Client: Which surface does this minibinder cover on its target, a putative globin from the tick Ixodes scapularis?

The target sequence is MSWLFGSASADMPSTKTGLTTSDKCAIKDTWTMFRRETRTNALSLFVALFSRYPEYQKMFPNFADVALKDMMQCPSLTAHALTVIYALASIIESIDDENTMVELIKKNIRNHVRRSVTPEHFVNINNLLIEVMQVKLRSRMTASVIVSWKKFFAMHDAVTRQTYDEFRAQSAVERAAGTSNSGV

The starting binder is SSASAEILALVQNDNIDEAAEVFDKLVEEENEDNADDVDQAAFYLFIGALDVGDDDLPEKARPFMRRRR

This is the structural model for those sequences.
């Protein structure tokens, strides 16, 4: 076996993301399984999120006061849950084009920076998603697959925090530059 | 294996009532050393109960999930 054909394709972590080819395959395969029941699984995620973090539910006026027993039949919650899962799906579907994938994460985060959403909110949702997949995907969520998802979400967290830092730096520059032009 | 791993296995096999019985015993025996295990077990029971459309078990498990902050 030649290193030109085998060792160059050996499963080395990406310098950009830390993901190996094996990680990407595990993520795509289990994501495909999760997507078989997208509506139910997205709802399970958000119902669990609001049960563990009740204060997060209050951030959404349209379903802030919906009781647990009614959440699974709440159309506005369902629509929000699906929107979040479809945004994540677009990121995962680009996993083999890491430059595009990272830009998709940044774009999604820029849409959230002004809504009182923090990087910690994303970490909490992403951790719960792994736990939901452990229940829903059964034996497919092996220890190594869980590690692959944790690596993916660690990369996601790094990009998220970088994007927040860039937003804060840009806002500070704009405030300093715009203080003489501020209309009162 | 932990009690939360036992509950996960029961839930994954649709044995929700057995998972609830194991959870009840775990809660009765809860202490500072197993509080993380109780939280995790509650989460697995919660998701499994939602899956089967149980009306009562999600509310039973819910208080124990919040304790992880």
């Amino acid at each position: 076996m030649s290193w030109l054909f085998g060792s160059a394709s050996a499963d080395m972590p990406s310098t950009k993301t830390g993901l190996t080819t094996s990680d990407k395959c595990a993520i795509k395969d289990t994501w495909t399984m999760f997507r078989r029941e997208t509506r139910t699984n997205a709802l399970s995620l958000f119902v669990a999120l609001f049960s563990r973090y009740p204060e997060y539910q209050k951030m959404f006026p349209n379903f802030a006061d919906v009781a647990l027993k009614d959440m699974m039949q709440c159309p506005s919650l369902t629509a929000h849950a699906l929107t979040v899962i479809y945004a994540l799906a677009s990121i995962i579907e680009s996993i083999d084009d890491e430059n595009t994938m990272v830009e998709l994460i940044k774009k999604n985060i820029r849409n959230h920076v002004r809504r009182s959403v923090t990087p910690e909110h994303f970490v909490n949702i992403n951790n719960l998603l792994i736990e939901v997949m452990q229940v829903k995907l059964r034996s497919r969520m092996t220890a190594s697959v869980i590690v692959s998802w944790k690596k993916f979400f660690a990369m996601h967290d790094a990009v998220t925090r970088q994007t927040y830092d860039e937003f804060r730096a840009q806002s500070a520059v704009e405030r300093a530059a715009g203080t003489s032009n501020s209309g009162v | 294996s932990s009690a939360s791993a036992e509950i996960l296995a029961l839930v994954q096999n649709d044995n929700i009532d057995e998972a609830a019985e194991v959870f009840d015993k775990l809660v009765e025996e809860e202490n500072e050393d197993n509080a993380d295990d109780v939280d995790q077990a509650a989460f697995y029971l919660f998701i499994g109960a939602l899956d089967v459309g149980d009306d009562d078990l999600p509310e039973k498990a819910r208080p124990f999930m919040r304790r992880r902050r």

Consultant: It lies across two mostly helical stretches of the target, around Val47 to Arg52 and Leu128 to Arg138, and reaches Leu68. The surface mixes hydrophobic side chains with charged ones. Every structure and change in binding discussed here is computed, not measured.

Client: Is the interaction likely to be reinforced by F43L/I47N, in the binder's third helix?

Consultant: No, likely undermined, and badly. Originally, Phe43 rests against the target's Ala48, Leu128, Glu131 and Val132, while Ile47 covers Val132 and Val135. The variant has no reliable predicted placement. Polar asparagine may suit those valines poorly, but the two substitutions cannot be judged separately.

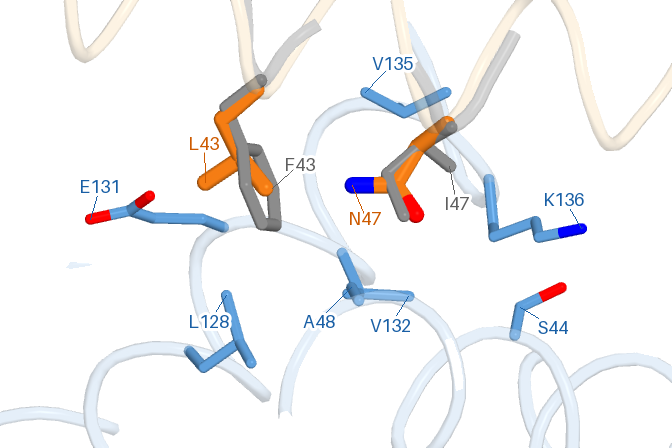
F43L/I47N near the target's Ala48, Leu128, Val132 and Val135, with old side chains gray, new ones orange and target residues blue. In every panel, a dashed line is a polar contact in that particular model; a bond that most other predictions lack is treated as absent in the text.

Client: Does Q12R, in the first helix, strengthen or weaken the complex?

Consultant: It is predicted to strengthen it. Gln12 already touches the target's Arg138 and hydrogen-bonds to the backbone of Gln134. Arginine keeps those contacts and also bonds to the backbone of Arg138, probably helped by its reach and multiple hydrogen-bond donors. This variant becomes the baseline.

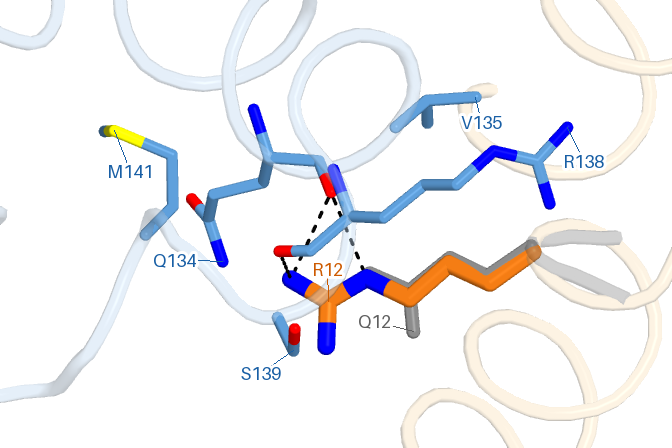
Q12R beside the target's Gln134, Arg138 and Met141.

Client: Can the D39E variant out-bind that baseline?

Consultant: No, the prediction is a tie. In the baseline, this third-helix aspartate only grazes the target's Arg52, and the longer glutamate does no more. Asp39 stays.

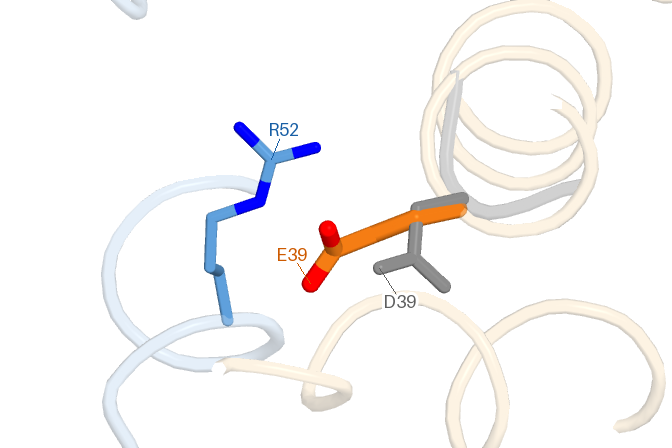
D39E with the target's Arg52.

Client: Is binding likely to be reinforced by F46Y?

Consultant: No, it is likely to be severely undermined. Phe46, on the third helix, nestles among the target's Val47, Ala48, Ser51 and Leu68. Tyrosine keeps only Val47, and the binder's Glu59, Arg62 and Met65 also lose contacts. The site seems to accommodate the added hydroxyl poorly.

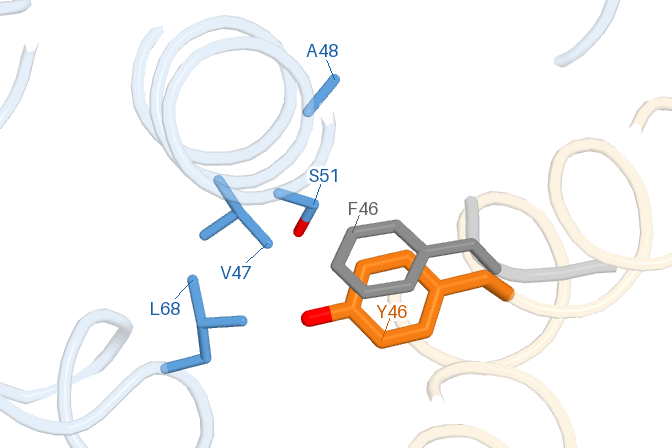
F46Y among the target's Val47, Ala48, Ser51 and Leu68.

Client: Does F46H strengthen or weaken the complex?

Consultant: It weakens it in the model, though less than tyrosine does. Histidine hydrogen-bonds to the target's Ser51 and still touches Leu68, but leaves Val47 and Ala48. The new bond apparently cannot repay the lost hydrophobic contact, so Phe46 remains.

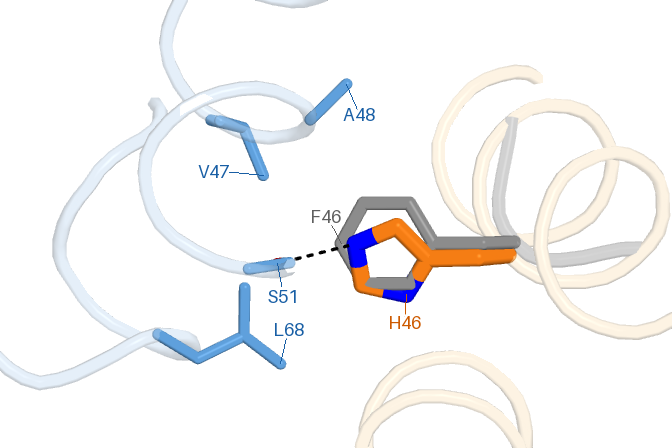
F46H with the target's Val47, Ala48, Ser51 and Leu68.

Client: Can the R12I variant out-bind the baseline?

Consultant: No, it is predicted to fall short. Isoleucine still touches the target's Arg138 and keeps the hydrogen bond made by its own backbone. Its side chain, however, cannot bond to the backbone of Gln134 or Arg138, which probably explains the loss. Arg12 stays.

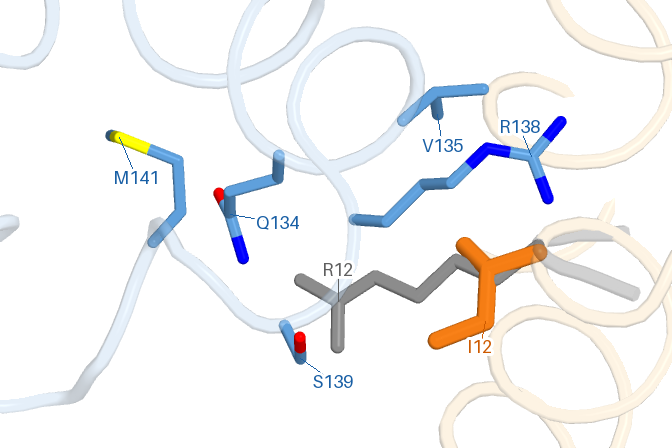
R12I beside the target's Gln134 and Arg138.

Client: Is the interaction likely to be reinforced by R62E/R66Y?

Consultant: No, likely undermined. Arg62, in the binder's fourth helix, hydrogen-bonds to the target's Ser51 and leans on Leu68; glutamate retains only Leu68. In the following loop, Tyr66 touches the target's Arg52 and Pro54 just as arginine does. Losing Ser51 may matter, but other binder contacts slip too, and neither substitution can be blamed alone.

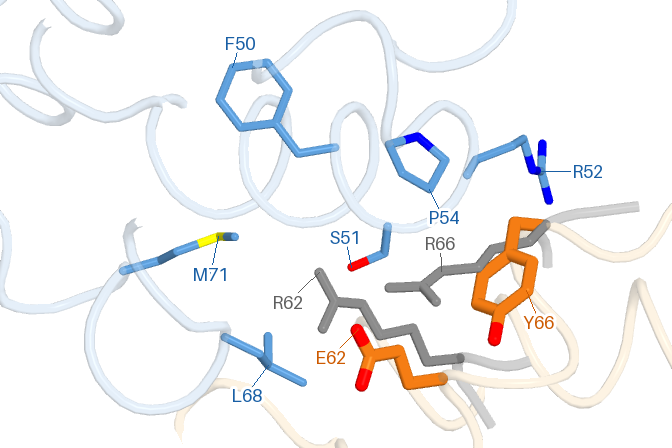
R62E/R66Y near the target's Ser51, Arg52, Pro54 and Leu68.

Client: Does F43T strengthen or weaken the complex?

Consultant: The model says it strengthens it. Threonine gives up the ring's contacts with the target's Ala48, Leu128 and Val132, stays against Glu131 and hydrogen-bonds to Arg52. Elsewhere, the binder's Leu8, Val11 and Tyr44 gain contacts with Gln134, Val135 and Glu131, respectively. A small polar residue may suit the charged neighbours and let the helices settle closer. This is the new baseline.

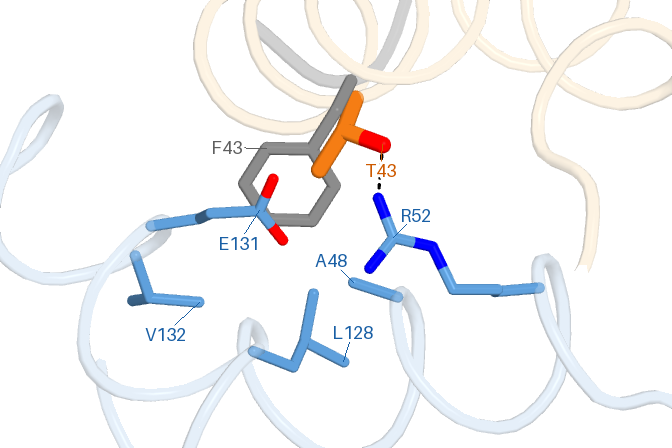
F43T with the target's Ala48, Arg52, Leu128, Glu131 and Val132.

Client: Can the D39S/R67P variant out-bind it?

Consultant: Yes, it is predicted to. Asp39 has no lasting contact by now, and serine merely brushes the target's Arg52. In the binder's tail, proline keeps Arg67's contact with the target's Tyr53 but forfeits its salt bridge to Glu55. The contacts do not explain the gain, and neither substitution earns the credit alone. Both join the baseline.

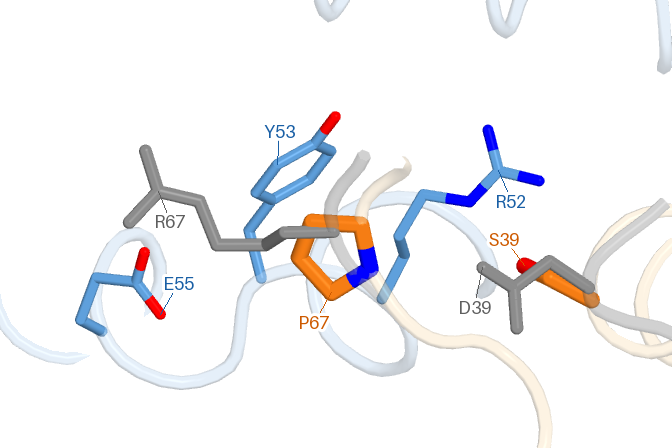
D39S/R67P near the target's Arg52, Tyr53 and Glu55.

Client: Is binding likely to be reinforced by D55M/R62S?

Consultant: No, likely left as is. Methionine reaches the target's Lys69 from a loop where Asp55 makes no steady contact. Serine preserves Arg62's hydrogen bond to the target's Ser51 but no longer touches Leu68. Gains and losses may cancel, and the baseline is unchanged.

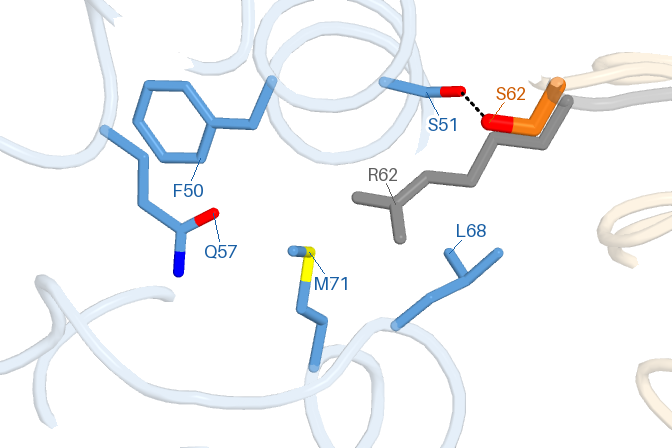
R62S with the target's Ser51 and Leu68.

Client: Does M65W, in the binder's tail, strengthen or weaken the complex?

Consultant: It is expected to weaken it greatly. Tryptophan meets the same target residues as methionine, Ala48, Ser51 and Arg52, while the binder's Arg62 loses its bond to Ser51 and Pro67 leaves Tyr53. The rigid ring may be too bulky here, though the contacts alone do not account for so large a drop.

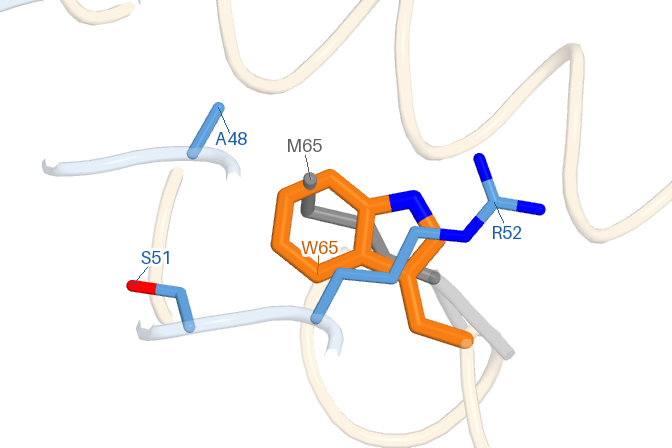
M65W against the target's Ala48, Ser51 and Arg52.

Client: Can the M65L variant out-bind the baseline?

Consultant: No, it ties in the prediction. Leucine lets go of the target's Ala48, keeps Ser51 and Arg52, and bonds to Arg52 through its backbone. The binder's Arg62 and Pro67 lose the same contacts as with tryptophan, which suggests that size is the more important difference. Met65 stays.

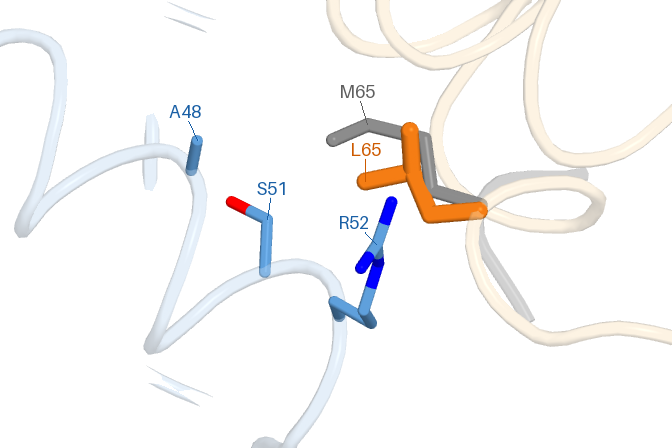
M65L against the target's Ala48, Ser51 and Arg52.

Client: Is the interaction likely to be reinforced by L50E?

Consultant: No, likely undermined. Leu50, on the third helix, lies just within reach of the target's Val47, whereas glutamate skims Leu68 and Met72. Neither makes much contact, but a charge with no partner among these hydrophobic residues is plausibly costly. Leucine is kept.

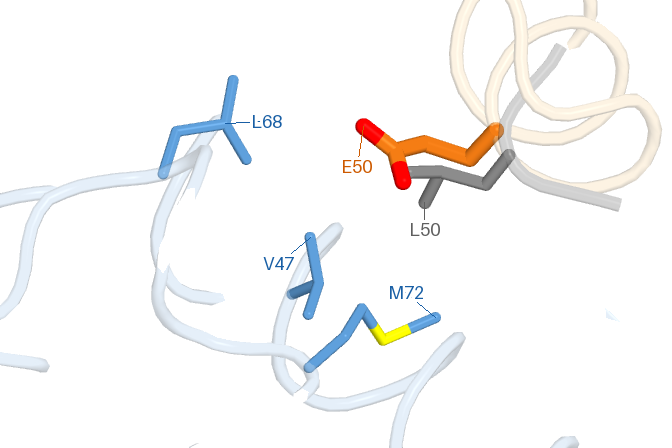
L50E near the target's Val47, Leu68 and Met72.

Client: Does I47H strengthen or weaken the complex?

Consultant: It sharply weakens the modelled complex. Histidine still meets the target's Val132 and Val135, and adds Ser44 and Ala48. Touching more is evidently not enough: a polar ring probably fits the valines less well than a branched hydrocarbon does. The earlier asparagine variant is consistent with that reading.

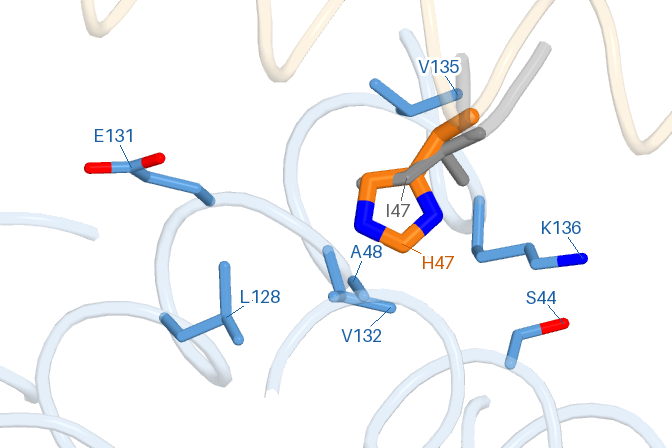
I47H among the target's Ser44, Ala48, Val132 and Val135.

Client: Can the Y44F variant out-bind the baseline?

Consultant: No, the computed result is a tie. Tyr44, on the third helix, lies against the target's Glu131 and Val135 and hydrogen-bonds to Gln134. Phenylalanine touches the same residues without that bond, so the hydroxyl appears dispensable. Tyr44 is retained.

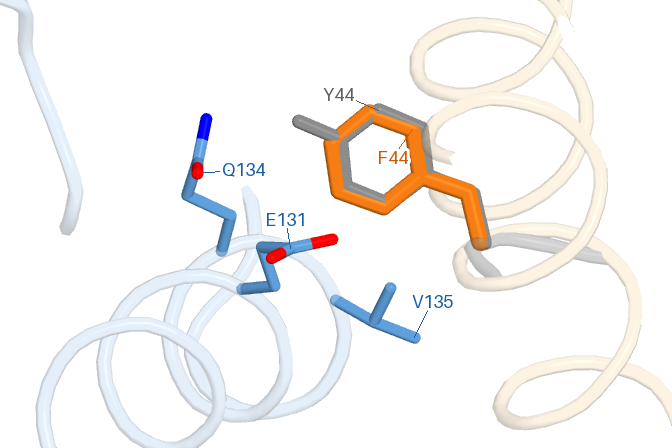
Y44F with the target's Glu131, Gln134 and Val135.

Client: Is binding likely to be reinforced by I47V?

Consultant: No, likely left as is. Valine covers the target's Val132 and Val135 as isoleucine does, suggesting that a slightly smaller branched hydrophobic residue is enough. Ile47 stays.

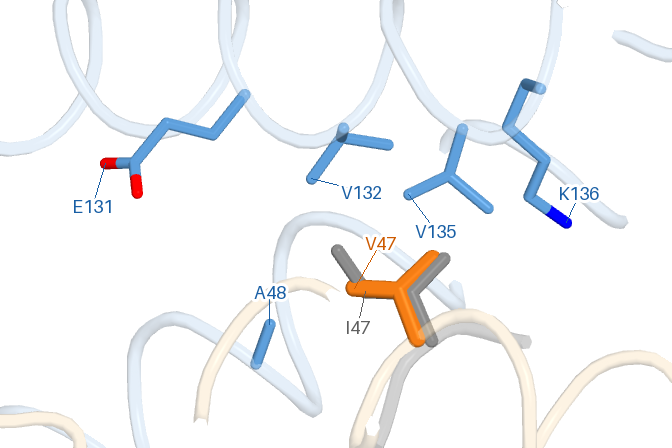
I47V against the target's Val132 and Val135.

Client: Which design comes out best overall?

Consultant: The one carrying Q12R/D39S/F43T/R67P. It is predicted to bind far better than the starting design, with a confidently modelled interface.

Its sequence is SSASAEILALVRNDNIDEAAEVFDKLVEEENEDNADDVSQAATYLFIGALDVGDDDLPEKARPFMRPRR

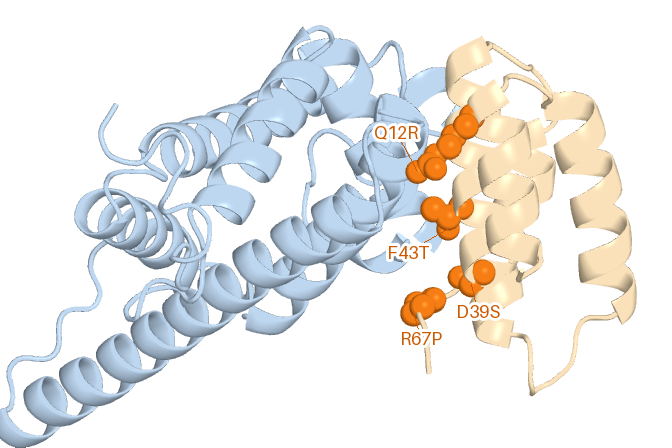
The final complex, with the target pale blue, the binder pale orange and side chains that differ from the start as orange spheres.

Client: What does this target want from a binder?

Consultant: The predictions favor a hydrophobic centre: phenylalanine at binder position 46, against the target's Val47, Ala48 and Leu68, and isoleucine or valine at 47, against Val132 and Val135. An aromatic ring at 44, with or without a hydroxyl, also covers Val135, alongside the binder's Leu8 and Val11. Methionine or leucine suits position 65.

Around that centre, they favor well-placed hydrogen bonds. Arginine at binder position 12 reaches the target's backbone at Gln134, Arg138 and, in the final model, Met141. Threonine at 43 bonds to the target's Arg52, and arginine or serine at 62 can bond to Ser51. The binder's Asp14 and Asp51 form salt bridges with Arg138 and Lys136, though no variant tests them. Ser39 and Pro67 are supported only as a pair.

The predictions argue against polar groups at binder positions 46 and 47, even a single added hydroxyl on Phe46. They also disfavor a negative charge at 50, a bulky ring at 65, and a side chain at 12 that cannot donate hydrogen bonds.